User: The target is a glutathione S-transferase from Pentapetalae: MAESSELIKLIGAWASPYVMRARIALNLKSLDYEFLQETFGSKSQLLLQSNPVYKKIPVLIHNDKPICESLIIVEYIDEVWSSGPPILPSLPYDRAIARFWAAYLDDKWFPNLRMLRAAAGEARNEATRQLAEGLLLLEDAFVKCSKGKALFGGDEIGYLDIAFGSFLGWLRATEKMNEVKLLDEAKTPGLAKWAESFSSHAAVKGLIPDTDKLIEFAKMIAAKMRS

The starting nanobody, numbered sequentially like the target, is: QVQLAESGGGLVQAGGSLRLSCAASGRPIGDYELGWFRQAPGKERDFVAGISALISKTYYADSVKGRFTITRDNYKNTLYLQMDSLKPEDTAVYYCKGIDVEDGDSSGDDVWGQGTLVTVSS

Co-folded model of the target and the binder:
Amino acid sequence: MAESSELIKLIGAWASPYVMRARIALNLKSLDYEFLQETFGSKSQLLLQSNPVYKKIPVLIHNDKPICESLIIVEYIDEVWSSGPPILPSLPYDRAIARFWAAYLDDKWFPNLRMLRAAAGEARNEATRQLAEGLLLLEDAFVKCSKGKALFGGDEIGYLDIAFGSFLGWLRATEKMNEVKLLDEAKTPGLAKWAESFSSHAAVKGLIPDTDKLIEFAKMIAAKMRS
Amino acid sequence: QVQLAESGGGLVQAGGSLRLSCAASGRPIGDYELGWFRQAPGKERDFVAGISALISKTYYADSVKGRFTITRDNYKNTLYLQMDSLKPEDTAVYYCKGIDVEDGDSSGDDVWGQGTLVTVSS
């Protein structure tokens, strides 16, 4: 018998890179789901009930049971629908490496992208240097992990592709708003090709937010302070 | 979650200057839209100045433009309001406000400090 009928809902928002991680994982497993769009500044009762600890998106609801945290959701999807394309590598060492780089991205690299937007002068220059240094490290990781293929996961999107690629929308928006070049083909040619391959993949297509729409979203949030 | 604590209020003569501080703890202020509000006795809480985390821009109420300057120091995790050319009508309790933005999260939770009193004598 094929998979049983499943009821899958995803609480999220279109601009969230963390929500995008869950959407890519669901797409890779060919799962239908209901997307429940949150309104900025007005958390739904369902969100508050489903994630009372952090009160944050994404939340995956599978058969009325909530699962919270973007990469926990990705791993849950990979484990429950294990007959589909694998997301995490099978070898323990390769899994550890994928998780290491995902943690680096969330804990250190992406916070510097937020810092770049918010800072001026030397703090901005330091954030820019940290981002560029991180991209050089990730270029080396890409060469090692991809083994000559188009993606961190090789021929298919894997865990690290999801963790990193989810930030491409805000990376591009930040480059445009701050008039800086971070993803530089001359310095990180592997990542430049990877970004194109990732963005065009069927599981990702249409999920990376439009750069100008993200910039307008950021302006709307700034205007909320004055109300 | 962030916690905000204002300081630097006090009594000052008209025409004088004062600098308010809003110290944040728990999370980086770079994750927040930040602003200053004030509430005069018997009045509603009014917007004074704001500084965006997402687009690197500052905003001022018309009544304070050219006299007040909002800044932040991400290393000290502190928001500032420099108030120059103070007038008796600037007398109010001044509040620091933060809105959690988290790069497209639905949050938008408001966080307020407890306030600091500024009194401008004529």

All structures and outcomes here are model predictions, not laboratory measurements.

The first candidate combines G35->H in CDR1, S52->N in CDR2 and S106->G in CDR3. G35 and S52 graze target M225 and A222 respectively, while S106 lies against target E38 and shares a backbone hydrogen bond with G41. How does it fare?

Reply: It is predicted to bind far worse. The complex cannot be modelled reliably, so there are no new contacts to read, and no single change can be blamed yet.

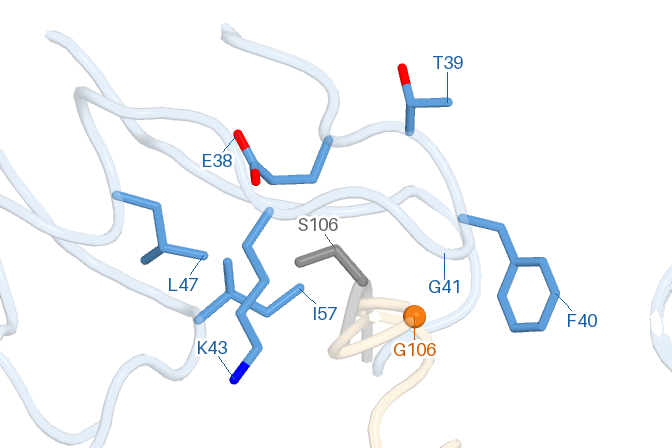
S106->G near target E38, G41 and K43, with the old side chain gray, the new one orange and target residues blue. Only one of the repeated predictions is pictured each time, with dashes for its possible hydrogen bonds; the description keeps to bonds found in a majority of the models.

User: What about K97->W in CDR3, where the lysine rests against target M225?

Reply: That is a large predicted loss, again without a dependable binding arrangement. A flexible lysine can bend around methionine, whereas the broad, rigid tryptophan may not fit.

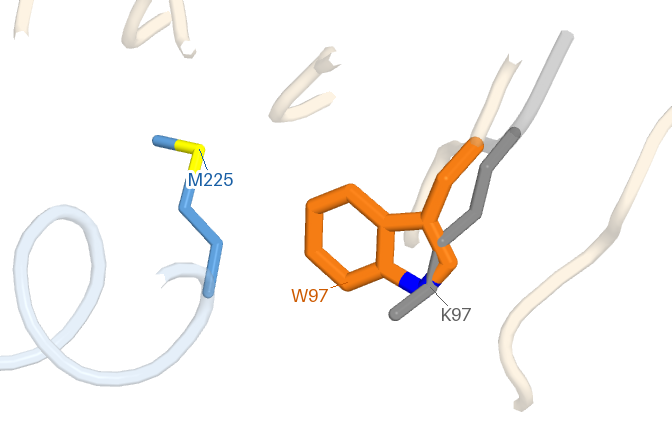
K97->W beside target M225.

User: And G35->H alone, at the glycine that brushes target M225?

Reply: It ranks far worse, and no trustworthy complex emerges. This change could account for the first candidate's result by itself. Glycine has no side chain, so histidine probably takes up space that M225 needs.

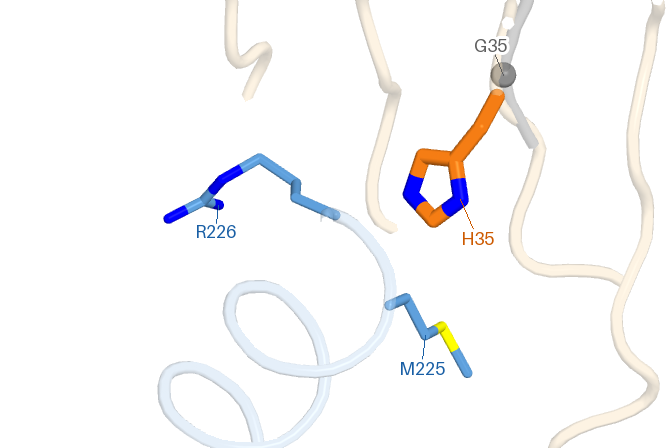
G35->H near target M225 and R226.

User: D105 in CDR3 has only faint contact with target F40, K56 and I57. What does D105->I do?

Reply: Predicted binding is about the same. The isoleucine nestles against target A15, F40 and F217, and CDR2 gains contacts with R117 and M177. Meanwhile, binder E33, I99 and D103 lose their packing on target A222, K224 and F110, respectively. The gains and losses may cancel, and the starting sequence remains the working design.

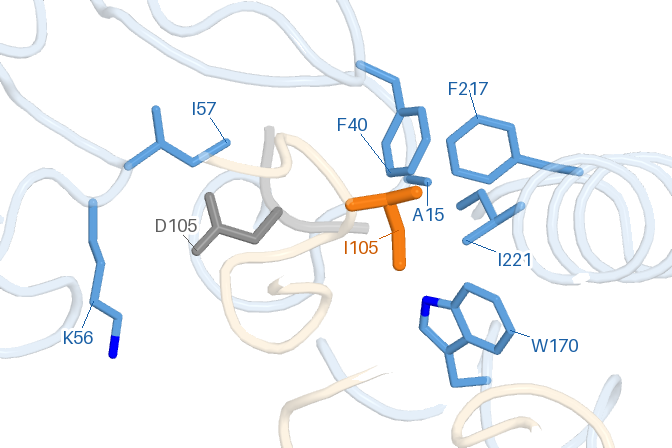
D105->I among target A15, F40 and F217.

User: Next come S56->T and Y59->A in CDR2, with S107->D in CDR3. S56 hydrogen-bonds to the backbone of target R117, Y59 covers target A222 and R226, and S107 skims target G41, S42 and K43.

Reply: Together they are predicted to diminish binding. T56 keeps the bond to target R117 and adds one to N178, and D107 forms a salt bridge with target K43, but A59 hardly reaches R226. Losing the tyrosine's broad surface may outweigh the new polar contacts, though its effect is not isolated.

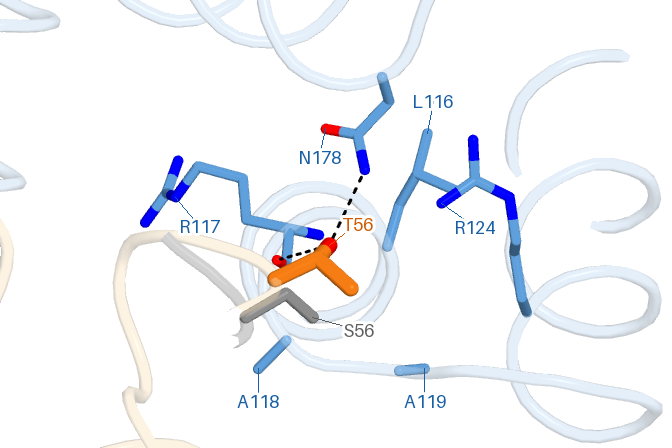
S56->T near target R117, A118 and N178.

User: What if the only change is S56->P, replacing that same serine bonded to target R117?

Reply: This candidate is predicted to bind better and becomes the working design. Proline gives up the hydrogen bond and sits lightly by target R117, A118, A119, M177 and N178. Binder I55 now meets target M177, while binder D110 loses its salt bridge to target K224. The M177 contact also appears in candidates that do not improve, so a likelier explanation is that proline stiffens CDR2 in a suitable shape.

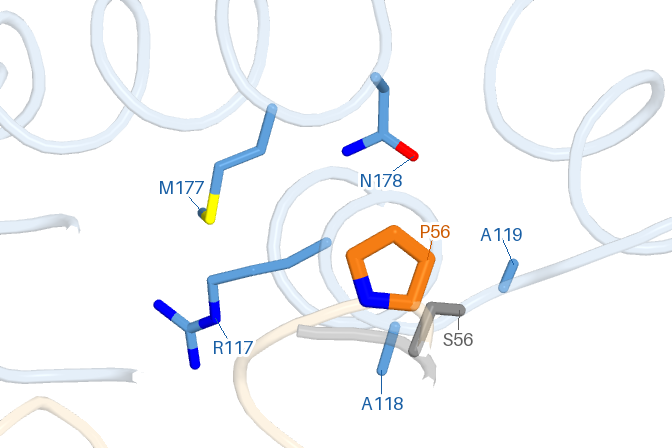
S56->P near target R117, A119 and M177.

User: On that background, how does G35->F do, at the glycine just within reach of target M225?

Reply: The predicted loss is large, with no credible placement on the target. Phenylalanine is usually a good partner for methionine, yet it fares like histidine. That suggests a lack of room for a ring, whatever its polarity.

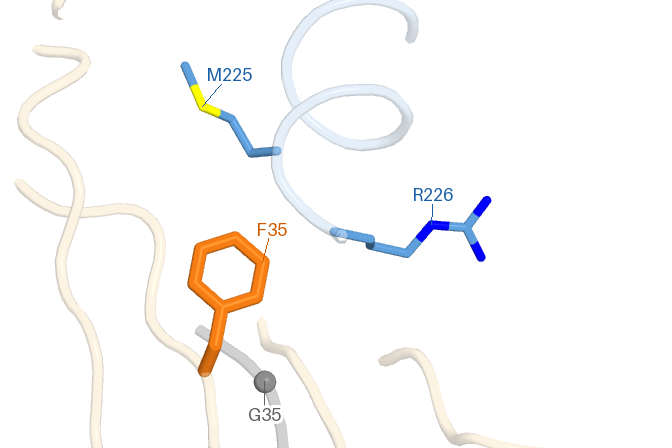
G35->F near target M225 and R226.

User: D110 in CDR3 now has no lasting contact with the target. What happens with D110->E?

Reply: It ranks better, so E110 joins P56 in the working design. Glutamate keeps the negative charge on a longer side chain, but it finds no consistent partner on the target either. The contacts do not explain this gain.

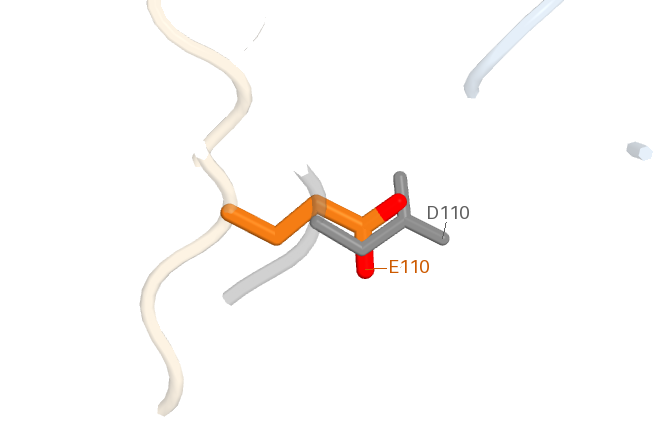
D110->E, with no target residue close enough to be drawn.

User: Consider V101->Y, D103->Q and S107->W, all in CDR3. V101 sits against target F40 and I221. D103 contacts target F110 and W170 and forms a salt bridge with R117, and S107 has a backbone hydrogen bond with target G41.

Reply: The combination is predicted to bind worse. W107 finds target A13, F40, I57 and F217, but Y101 retains only I221, and Q103 merely grazes target S16, P17 and Y18. The salt bridge from binder E102 to target K56 also disappears. Weaker charge pairing is a plausible cause, although the changes cannot be separated.

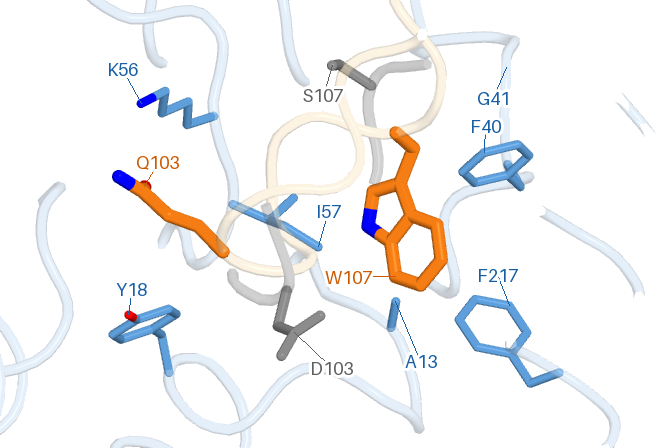
S107->W and D103->Q, with target A13, Y18, F40, I57 and F217.

User: How about S52->G? This serine makes only glancing contact with target A118 and A222.

Reply: That brings a predicted loss. Glycine has no regular target contact, and although binder E33 gains target M225, binder I55 slips off M177 and A222, and binder V101 leaves F40. The serine may help hold CDR2 in shape, a role that flexible glycine would fill poorly.

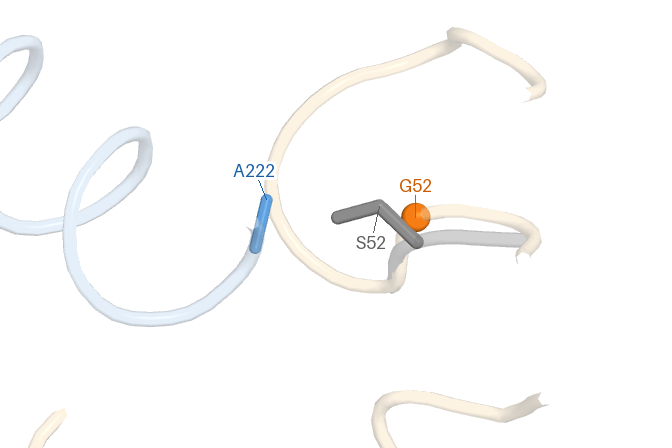
S52->G near target A222.

User: I55 in CDR2 is tucked against target M177, A218, K219 and A222. Does I55->L make a difference?

Reply: The ranking is essentially unchanged, and the working design keeps I55. Leucine retains all those partners except A222, while binder L54 picks up target F217 and binder E33 picks up M225. This largely nonpolar patch seems to accept either branching pattern at this size.

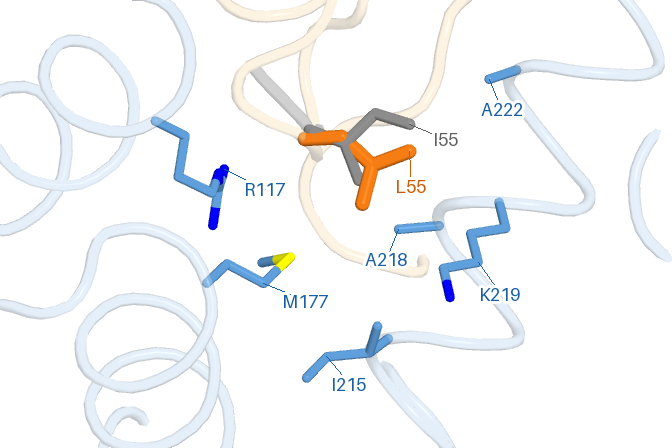
I55->L among target M177, A218, K219 and A222.

User: Another candidate has S52->N, Y59->L and S107->Y. S52 lightly touches target A118 and A222, Y59 lies on A222 and R226, and S107 bonds to G41 through its backbone.

Reply: It ranks much worse. Y107 keeps the backbone bond and spreads over target A13, E38, T39, F40 and I57, while N52 stays in marginal contact. Binder L59 retains only R226, and binder I55 also loses A222. Poorer coverage of that target helix may contribute, but no change is isolated. Evidently, added contacts need not improve the prediction.

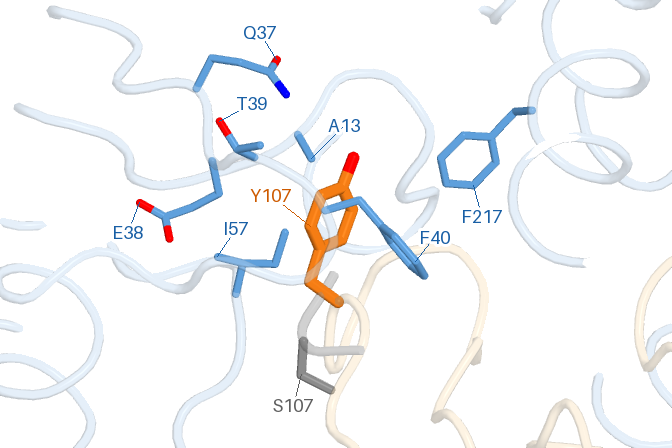
S107->Y near target A13, E38, F40 and I57.

User: What about I55->A with the CDR3 changes D103->R and G108->D? I55 contacts target M177, A218, K219 and A222. D103 lies by F110 and W170 and pairs with R117, while G108 just brushes F40 and G41.

Reply: These are predicted to diminish binding sharply. A55 keeps only target M177, R103 turns to target K56 and I57, and D108 scarcely reaches target K43. Shrinking a hydrophobic anchor and reversing the charge facing R117 could both be costly, though their shares are unknown.

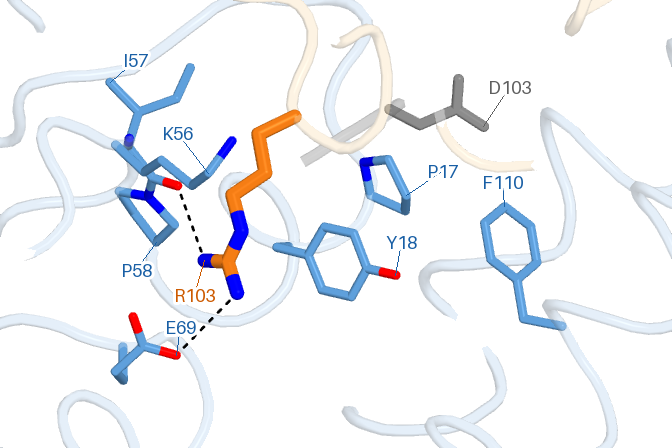
D103->R near target Y18, K56, I57 and F110.

User: In the working design, S106 has a backbone hydrogen bond with target G41. How does S106->D compare?

Reply: It is predicted to bind about equally well and is not carried forward. Aspartate trades that bond for contact with target I57. Its charge finds no partner, which may be why it offers no advantage.

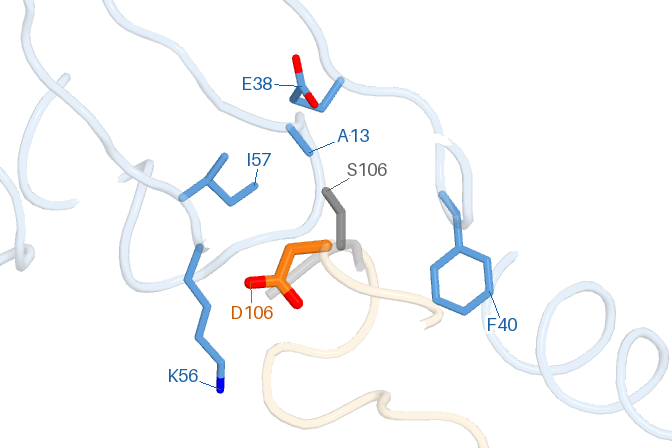
S106->D near target E38, K56 and I57.

User: And K97->Y, replacing the lysine that leans on target M225?

Reply: It ranks worse. Tyrosine still meets M225 but adds no new partner. With tryptophan also disfavored, the position seems to prefer lysine's slim shape, or perhaps its charge, to an aromatic ring.

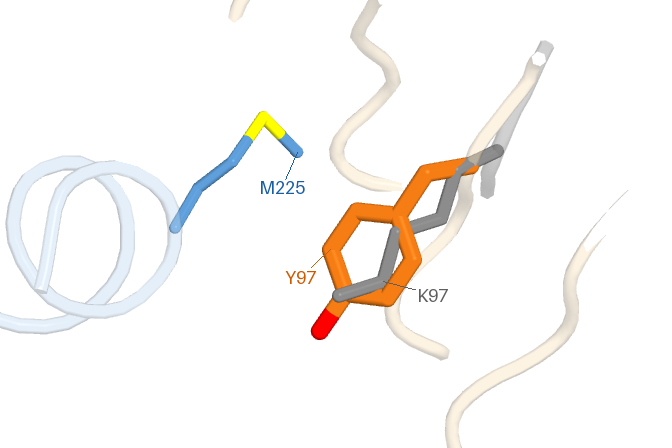
K97->Y beside target M225.

User: What does G108->D do on its own, given the glycine's slight contact with target F40 and G41?

Reply: The result is a predicted loss. Aspartate presses against target G41, binder I99 and V101 come away from target F40, and binder S106 loses its bond to G41. Glycine probably permits a loop shape that aspartate disturbs, which may also contribute to the earlier loss involving this change.

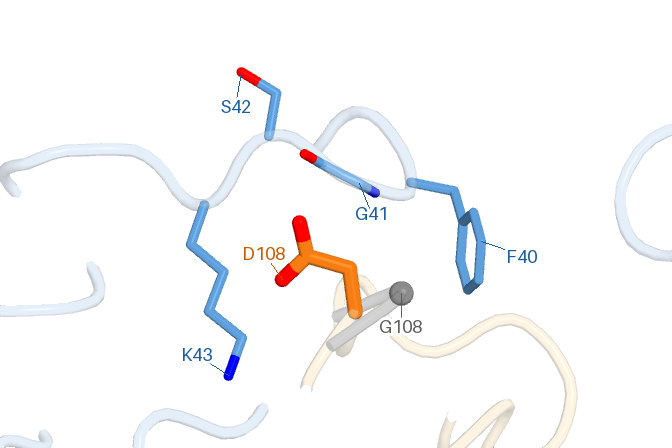
G108->D near target F40, G41 and K43.

User: Now take G30->I in CDR1, with G104->R and S106->P in CDR3. G30 grazes target R114, G104 grazes S16, P17 and I57, and S106 has its backbone bond to G41.

Reply: This set is predicted to boost binding greatly and becomes the working design. I30 rests on target R114. R104 lies along target Y18 and K56, despite sharing the lysine's charge, and forms a backbone hydrogen bond with I57. P106 keeps the G41 bond and fits against target E38, K43, L47 and I57.

Nearby, binder D103 gains target Y18, S107 bonds to the backbone of target S42, and D105 replaces D109 in the salt bridge with target K43, though binder I99 loses F40. Filling unused space and stiffening CDR3 may explain the gain, but the credit belongs to the set as a whole.

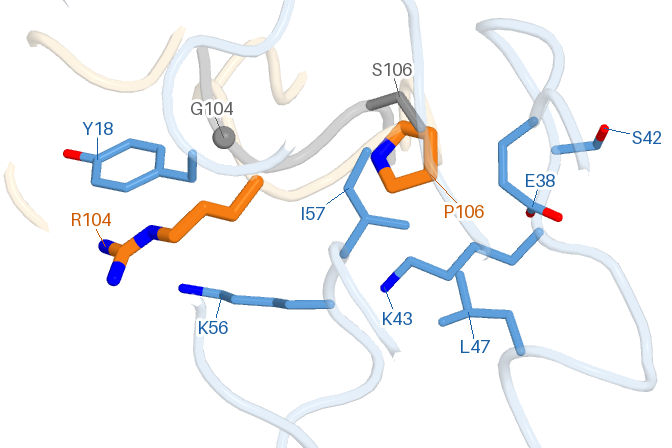
S106->P and G104->R, with target Y18, E38, K43, L47, K56 and I57.

User: Which design is best overall?

Reply: That last one, carrying G30->I, S56->P, G104->R, S106->P and D110->E. It ranks far better than the start, and its interface is modelled with confidence: QVQLAESGGGLVQAGGSLRLSCAASGRPIIDYELGWFRQAPGKERDFVAGISALIPKTYYADSVKGRFTITRDNYKNTLYLQMDSLKPEDTAVYYCKGIDVEDRDPSGDEVWGQGTLVTVSS

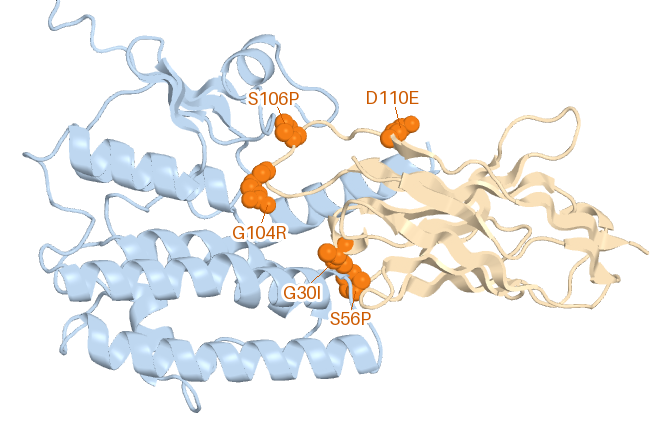
The final complex, with the target pale blue, the binder pale orange and side chains that differ from the start as orange spheres.

User: So what does this target want from a binder?

Reply: The predictions favor nonpolar coverage of the target helix from A218 to R226. Binder L54, I55, I99 and V101 supply aliphatic side chains, with leucine also tolerated at 55, while F37, F47 and Y59 supply rings. Around target M225, they favor glycine at binder 35 and lysine at 97.

The favored design meets the target's positive charges with acids: binder D31 with R114, E102 with K56, D103 with R117 and D105 with K43, although 105 also tolerated isoleucine earlier. The predictions further favor P56, S52 and G108, probably for loop shape, E110 for unclear reasons, and I30, R104 and P106 as a group.

They disfavor rings at binder 35 or 97, glycine at 52 and aspartate at 108. Replacing Y59 or D103, shrinking I55 and placing an aromatic at 107 also look risky, though each appears only alongside other changes.